A nanobody against a DUF2249 domain-containing protein

The site on this DUF2249 domain-containing protein from Bacillota posed a problem of mixed chemistry. Methionine, proline and aromatic side chains lay among acids and arginines, beside a strand with backbone groups available for hydrogen bonding. A binder had to cover the nonpolar surface while giving partners to the polar groups it buried. All structures and binding effects described here were model predictions, not experimental findings.

Target sequence: MELDNRGLEPPEPMVRILTALKHLGDGEYILAHNDREPMFLYPRLDEMGYVYRAELQEDGSCLIAIRKPHGGETRP

Starting nanobody sequence: QVQLQESGGGLVQPGGSLRLSCAASGSSFRLHKFGWYRQVPGKERELVATISTRGGTEFADSARGRFTISRGNAKNTVYLQMNNLKPEDTAVYYCWSFRGPRWSRGTWGQGTQVTVSS

This is the structural model for those sequences.
Amino acid sequence: MELDNRGLEPPEPMVRILTALKHLGDGEYILAHNDREPMFLYPRLDEMGYVYRAELQEDGSCLIAIRKPHGGETRP
Amino acid sequence: QVQLQESGGGLVQPGGSLRLSCAASGSSFRLHKFGWYRQVPGKERELVATISTRGGTEFADSARGRFTISRGNAKNTVYLQMNNLKPEDTAVYYCWSFRGPRWSRGTWGQGTQVTVSS
Repeated sequence: MELDNRGLEPPEPMVRILTALKHLGDGEYILAHNDREPMFLYPRLDEMGYVYRAELQEDGSCLIAIRKPHGGETRP
Repeated sequence: QVQLQESGGGLVQPGGSLRLSCAASGSSFRLHKFGWYRQVPGKERELVATISTRGGTEFADSARGRFTISRGNAKNTVYLQMNNLKPEDTAVYYCWSFRGPRWSRGTWGQGTQVTVSS
């Protein structure tokens, strides 16, 4: 699932990501494109047990990919 | 994997200063970004400051101008210098680390208490 969050005002980018995560199945991932790196989102993802990667773009925007962990990537 | 241990917290009067340290053990210190977050009981953790792999820094509005973040690569340690402390800075301060290009999650320290009181 891809989300283009650029141009949206907080908290809309985070709400869209968290809502999409509620329906995320095994083997699926979210790719979000935000105006900036979502530093306040990471604690939420860590608490929920997701894994993610973030790639800062040359224009200052950020691509964040989020999925459920494979076995062994996170603790219960 | 990186393990994080904070130190340097304590009781300080308003207007005072503290320097927090986050000792990181494990490999690839230079490849990790780091951040300091803080949490008041009953509230969510809030961002205080971050430092990128290249040394770029960002600060929450509440910290800008009063706090400085730095990384000492020789000691595998991240520092948060806190000046002109206010009672609202009272919280448990957590070090956070993340290696962005690979699938992973953030690593958190155990936290260190900072109390700013008259």

Residues are numbered sequentially along each chain, not by an antibody scheme. Each round changed the nanobody and compared it with the reference, the best design up to that point. Initially this was the starting design, whose framework met the target's helical region around Met39 and Pro43 while CDR3 ran along the strand containing Tyr52.

Round 1. K33D, in CDR1, greatly reduced predicted binding. Lys33 had formed a salt bridge with the target's Glu37, and the variant could not be placed reliably. Setting one carboxylate against another probably turned attraction into repulsion.

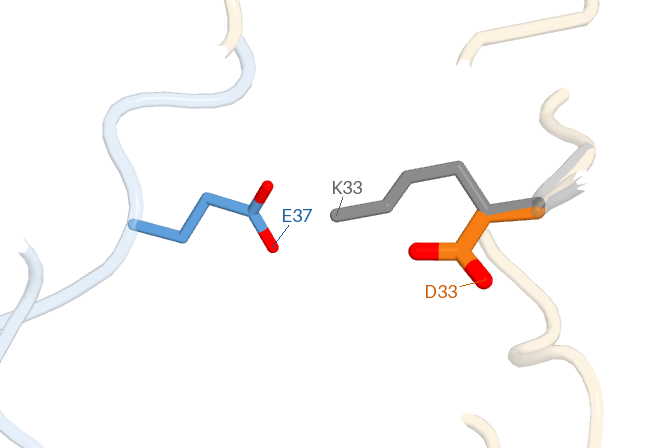
K33D near target Glu37, with the variant laid onto the earlier pose; close-ups show old side chains gray, new ones orange and target residues blue. Only one of the repeated predictions is pictured each time, with dashes for its possible hydrogen bonds; the description keeps to bonds found in a majority of the models.

Round 2. With R105L in CDR3, the nanobody ended up a much weaker predicted binder. Arg105 had only grazed the target's Asp46, Tyr50, Tyr52 and Thr74, yet the leucine variant had no dependable pose. Such light contacts did not explain the loss.

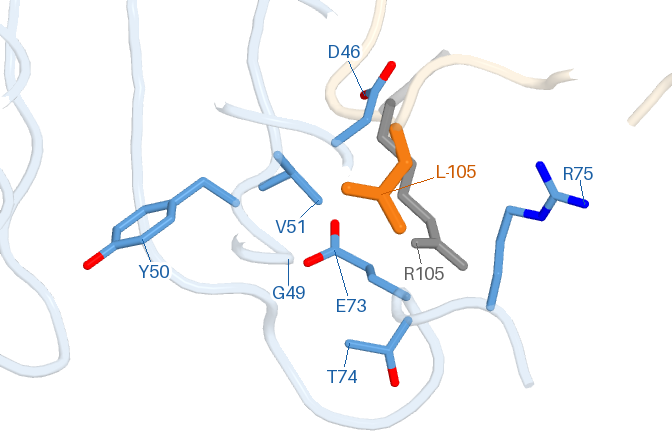
R105L near target Asp46, Tyr50 and Thr74.

Round 3. G106R, in CDR3, was predicted to be strongly affinity-reducing. The backbone of Gly106 had hydrogen-bonded to the target's Asp46 and Tyr52, and with arginine no convincing complex emerged. So close an approach may have left no room for a side chain.

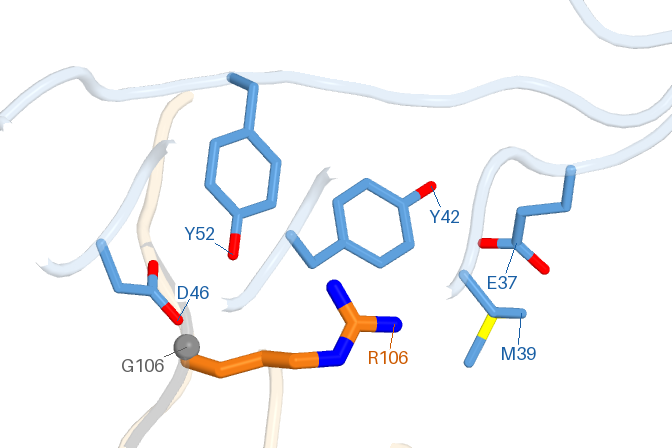
G106R near target Tyr42, Asp46 and Tyr52.

Round 4. The variant combining K33S in CDR1 with G100N in CDR3 was a worse predicted binder than the reference. Ser33 hardly reached the target's Glu37, so the salt bridge was gone. Asn100 hydrogen-bonded to Glu37 and rested against the target's Ala54, but lacked glycine's backbone bond to that alanine. A neutral hydrogen bond may have been poor compensation, although the two changes could not be separated.

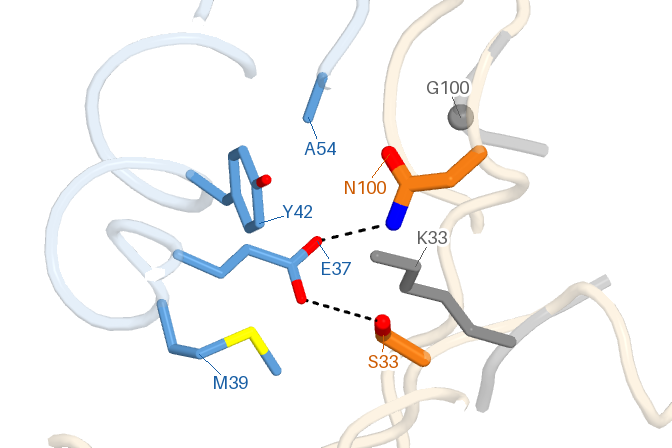
K33S and G100N near target Glu37 and Ala54.

Round 5. G106T compared with the reference: far weaker in the prediction. No reliable pose remained to show glycine's bonds to the target's Asp46 and Tyr52. Threonine is much smaller than arginine and uncharged, so the shared result suggested a need for glycine's compactness or backbone freedom.

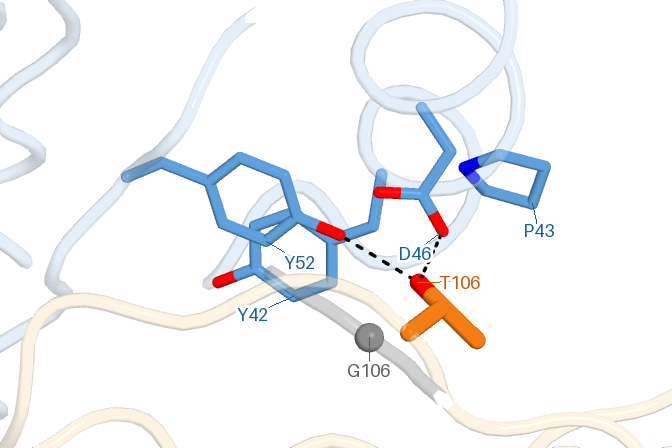
G106T near target Asp46 and Tyr52.

Round 6. P101G, in CDR3, improved predicted binding. Proline and glycine both made only glancing contact with the target's Arg53 and Ala54, so direct contacts did not account for the gain. Removing the proline ring may have let the loop settle more comfortably. This variant became the reference.

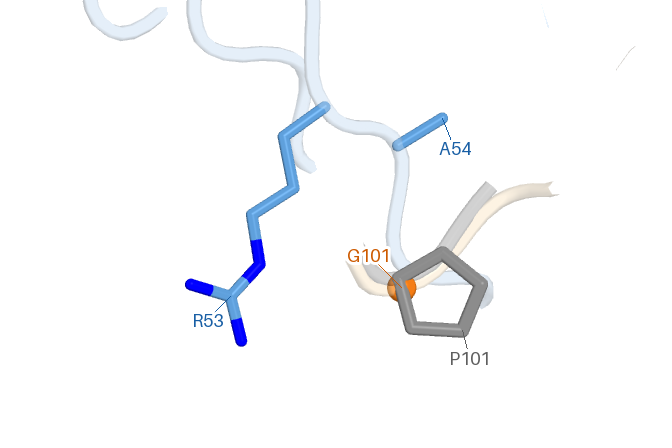
P101G near target Arg53 and Ala54.

Round 7. Introducing W103Q in CDR3 left a far weaker binder in the model. Trp103 had lain across the target's Val51, Tyr52 and Arg53 and the neighbouring strand's Ala65, Ile66 and Arg67. The glutamine variant had no credible pose, presumably because a small polar amide could not replace the indole's broad face.

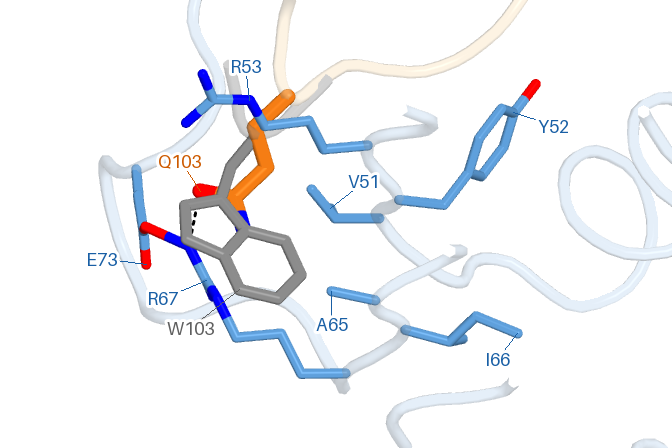
W103Q near target Val51, Arg53, Ala65 and Arg67.

Round 8. G100R with R102I, both in CDR3, was predicted to enhance affinity. Gly100 had by now only brushed the target's Ala54, whereas Arg100 leaned on it and formed a salt bridge with Glu37. Position 102 stayed peripheral to the target's Tyr52 and Arg53, while the binder's Phe98 gained contact with Tyr42 and Ala54. The new charge pair was a plausible cause, but neither change was tested alone. Both were carried into the new reference.

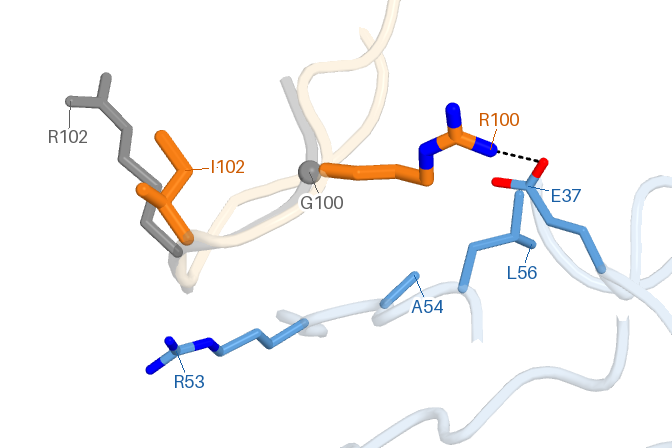
G100R and R102I near target Glu37, Arg53 and Ala54.

Round 9. The CDR3 variant S104L was a much worse predicted binder than the reference. Ser104 had made a backbone-to-backbone hydrogen bond with the target's Tyr52, and with leucine the complex could not be modelled confidently. Leucine retains the same backbone groups, so that contact alone did not explain the result.

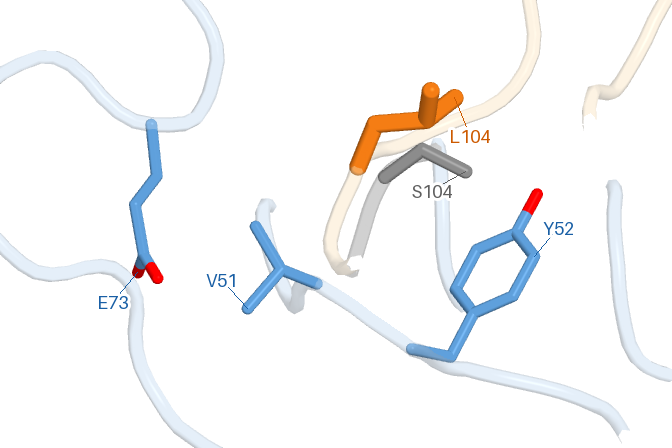
S104L near target Val51 and Tyr52.

Round 10. R100W with R105L compared with the reference: far weaker, as computed, and without a trustworthy pose. Tryptophan removed the charge paired with the target's Glu37. In this reference, Arg105 lay against the target's Tyr52 and Thr74 and hydrogen-bonded to the backbone of Glu73 and Thr74, bonds a leucine side chain cannot make. R105L had already been damaging alone, so tryptophan's share was unknown.

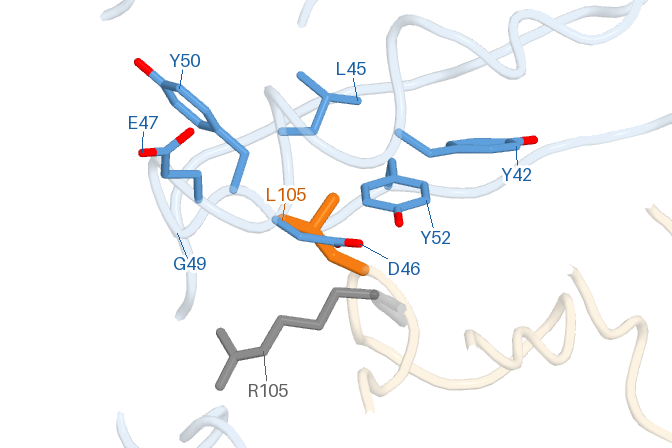
R105L near target Asp46, Tyr50 and Tyr52, with the variant laid onto the earlier pose.

Round 11. F98I, in CDR3, improved predicted binding. Phe98 had touched the target's Tyr42, Tyr52 and Ala54, while isoleucine kept only Tyr52. The binder's Arg100 and Gly101 also lost their contacts with Ala54, and its Glu44 no longer nestled against the target's Arg44. These losses did not explain the gain, though a smaller hydrophobic residue may have eased crowding. The variant became the reference.

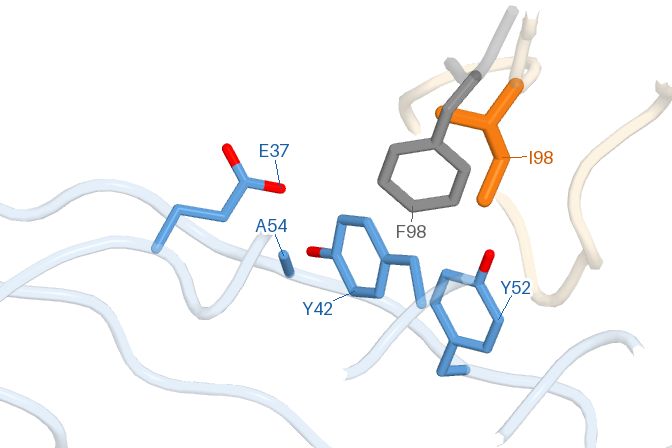
F98I near target Tyr42, Tyr52 and Ala54.

Round 12. With W96H in CDR3, the nanobody became a weaker predicted binder. Histidine preserved tryptophan's contact with the target's Tyr42 and its hydrogen bond to Asp46, but no longer reached Met39. The larger ring's coverage of that methionine therefore seemed to matter.

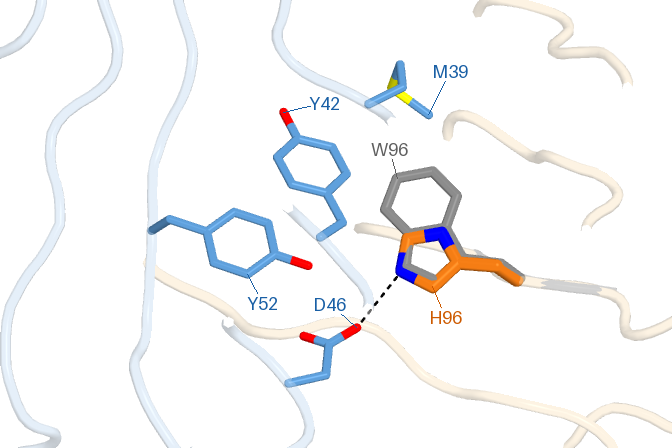
W96H near target Met39, Tyr42 and Asp46.

Round 13. S104I was affinity-reducing in the model. The backbone hydrogen bond to the target's Tyr52 survived, and isoleucine added no contact. As with leucine, the cause was unclear, but serine's small size or polarity may have suited the loop better.

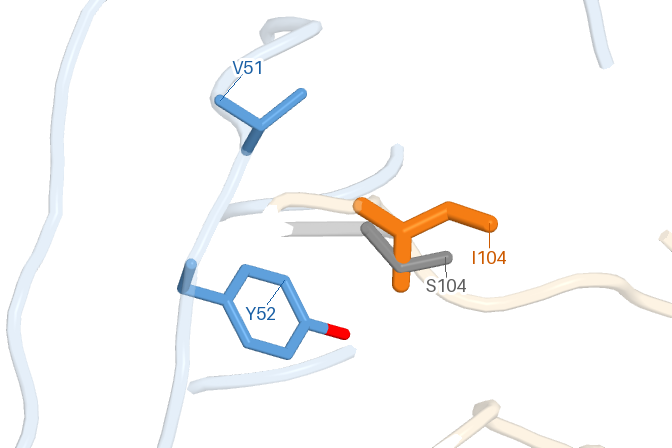
S104I near target Val51 and Tyr52.

Round 14. The variant carrying R100Y and S104Y was predicted to bind less well than the reference. Tyr100 exchanged the salt bridge with the target's Glu37 for a hydrogen bond and lay against Glu37, Ala54 and Leu56. Tyr104 kept the backbone bond to Tyr52. Elsewhere, the binder's Ile98, Gly101 and Trp108 gained contacts with the target's Tyr42, Ala54 and Asp46, respectively. However, its Lys33 and Thr50 lost Met39, and Trp96 lost its bond to Asp46. The added contacts apparently did not repay these losses, and neither change could be singled out.

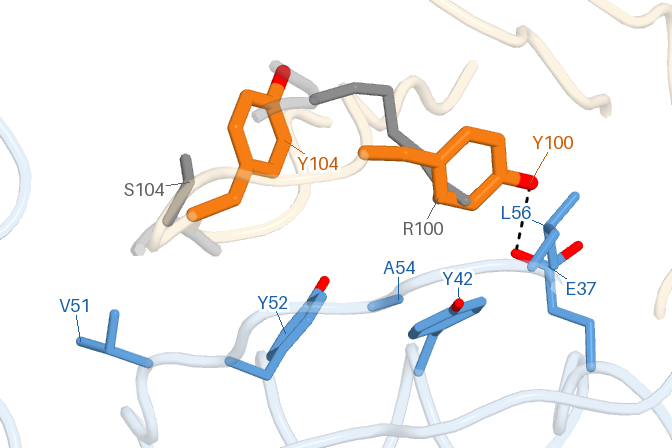
R100Y and S104Y near target Glu37, Tyr52, Ala54 and Leu56.

Round 15. R105Y compared with the reference: predicted to be much weaker. Arg105 had hydrogen-bonded to the backbone of the target's Thr74, whereas tyrosine merely skimmed Tyr52. Together with the leucine results, this suggested that arginine's reach or charge was useful, even though its contacts varied between models.

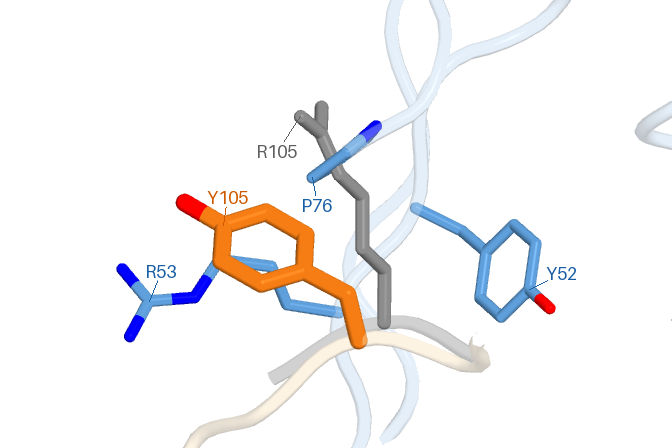
R105Y near target Tyr52, Arg53 and Pro76, with the old binder laid onto the new pose.

Round 16. E58W in CDR2, together with G106R, sharply reduced predicted binding and left no reliable pose. Glu58 had formed a salt bridge with the target's Arg36, which tryptophan could not supply, and Gly106 had again bonded to Asp46 and Tyr52. Because G106R had been damaging alone, the value of that salt bridge remained unresolved.

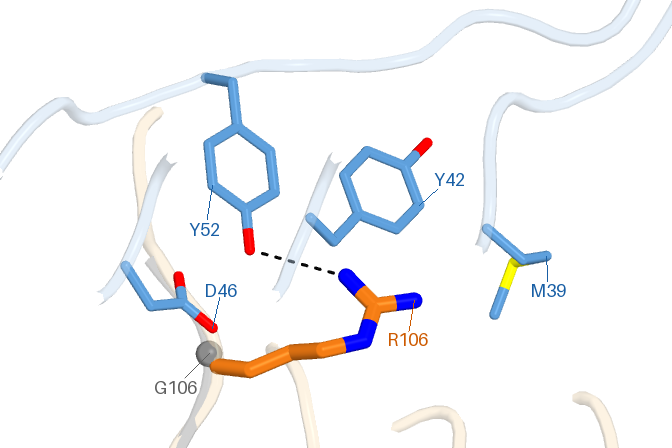
G106R near target Tyr42, Asp46 and Tyr52.

Round 17. Introducing K33I and S104N gave a weaker predicted binder. Ile33 lost lysine's salt bridge with the target's Glu37 and its contact with Met39, while Asn104 retained the backbone bond to Tyr52. Lost charge pairing fitted every result at position 33, but asparagine could also have contributed.

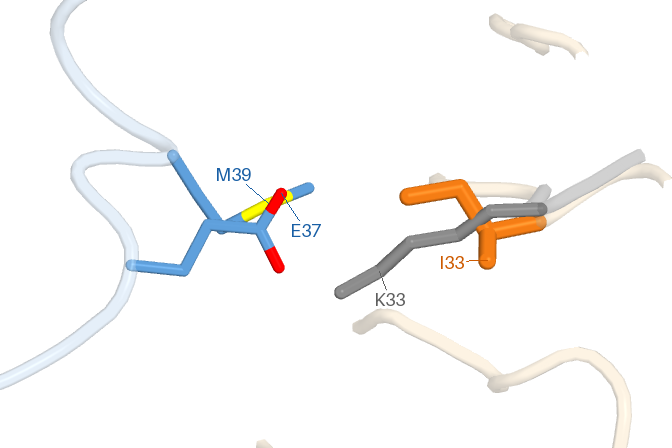
K33I near target Glu37 and Met39.

Round 18. G101P with I102R, restoring the starting residues at both positions, was predicted to reduce affinity. Gly101 had made a backbone hydrogen bond to the target's Arg53, which proline only brushed. Position 102 again had little contact with Tyr52 or Arg53. The result agreed with the earlier preference for glycine at 101, without isolating position 102.

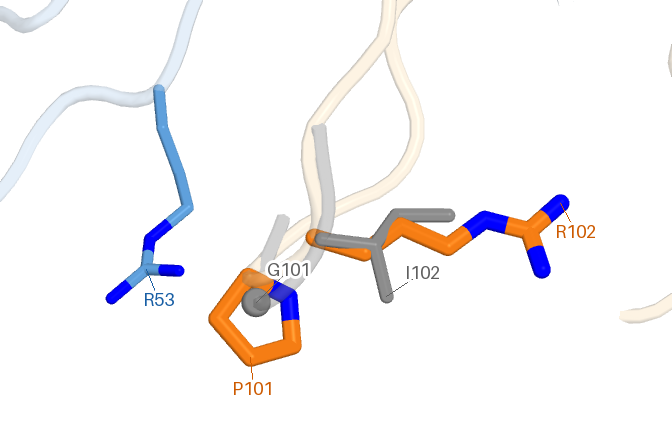
G101P and I102R near target Arg53.

The best design was the reference from round 11, carrying F98I, G100R, P101G and R102I. It had a confidently modelled interface and was predicted to bind far better than the start.

Final sequence: QVQLQESGGGLVQPGGSLRLSCAASGSSFRLHKFGWYRQVPGKERELVATISTRGGTEFADSARGRFTISRGNAKNTVYLQMNNLKPEDTAVYYCWSIRRGIWSRGTWGQGTQVTVSS

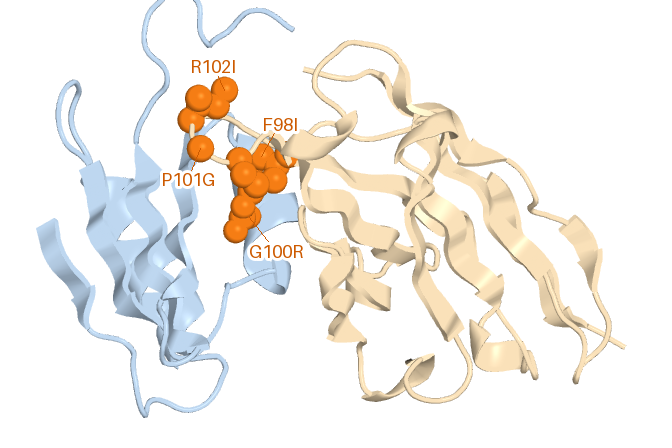
The final complex, with the target pale blue, the binder pale orange and side chains differing from the start as orange spheres.

The predictions favored positive charge facing the target's Glu37, supplied by the binder's Lys33 and Arg100. They also favored tryptophan at 103 to span the strand surface, and at 96 to cover the target's Met39 and Tyr42 while bonding to Asp46. Along CDR3, they preferred isoleucine over phenylalanine at 98, glycine over proline at 101, serine at 104, arginine at 105 and glycine at 106.

The binder's Tyr37, Arg45, Leu47, Thr50 and Trp108 covered the target's Met39, Phe40 and Pro43, while its Glu44 and Glu58 paired with Arg44 and Arg36. None of these positions was tested alone, nor was Ile102. The predictions argued against removing or reversing the charge at 33, shrinking either CDR3 tryptophan, replacing Arg105 with a hydrophobic or aromatic residue, and adding bulk at 104 or 106, where the binder's backbone met the target.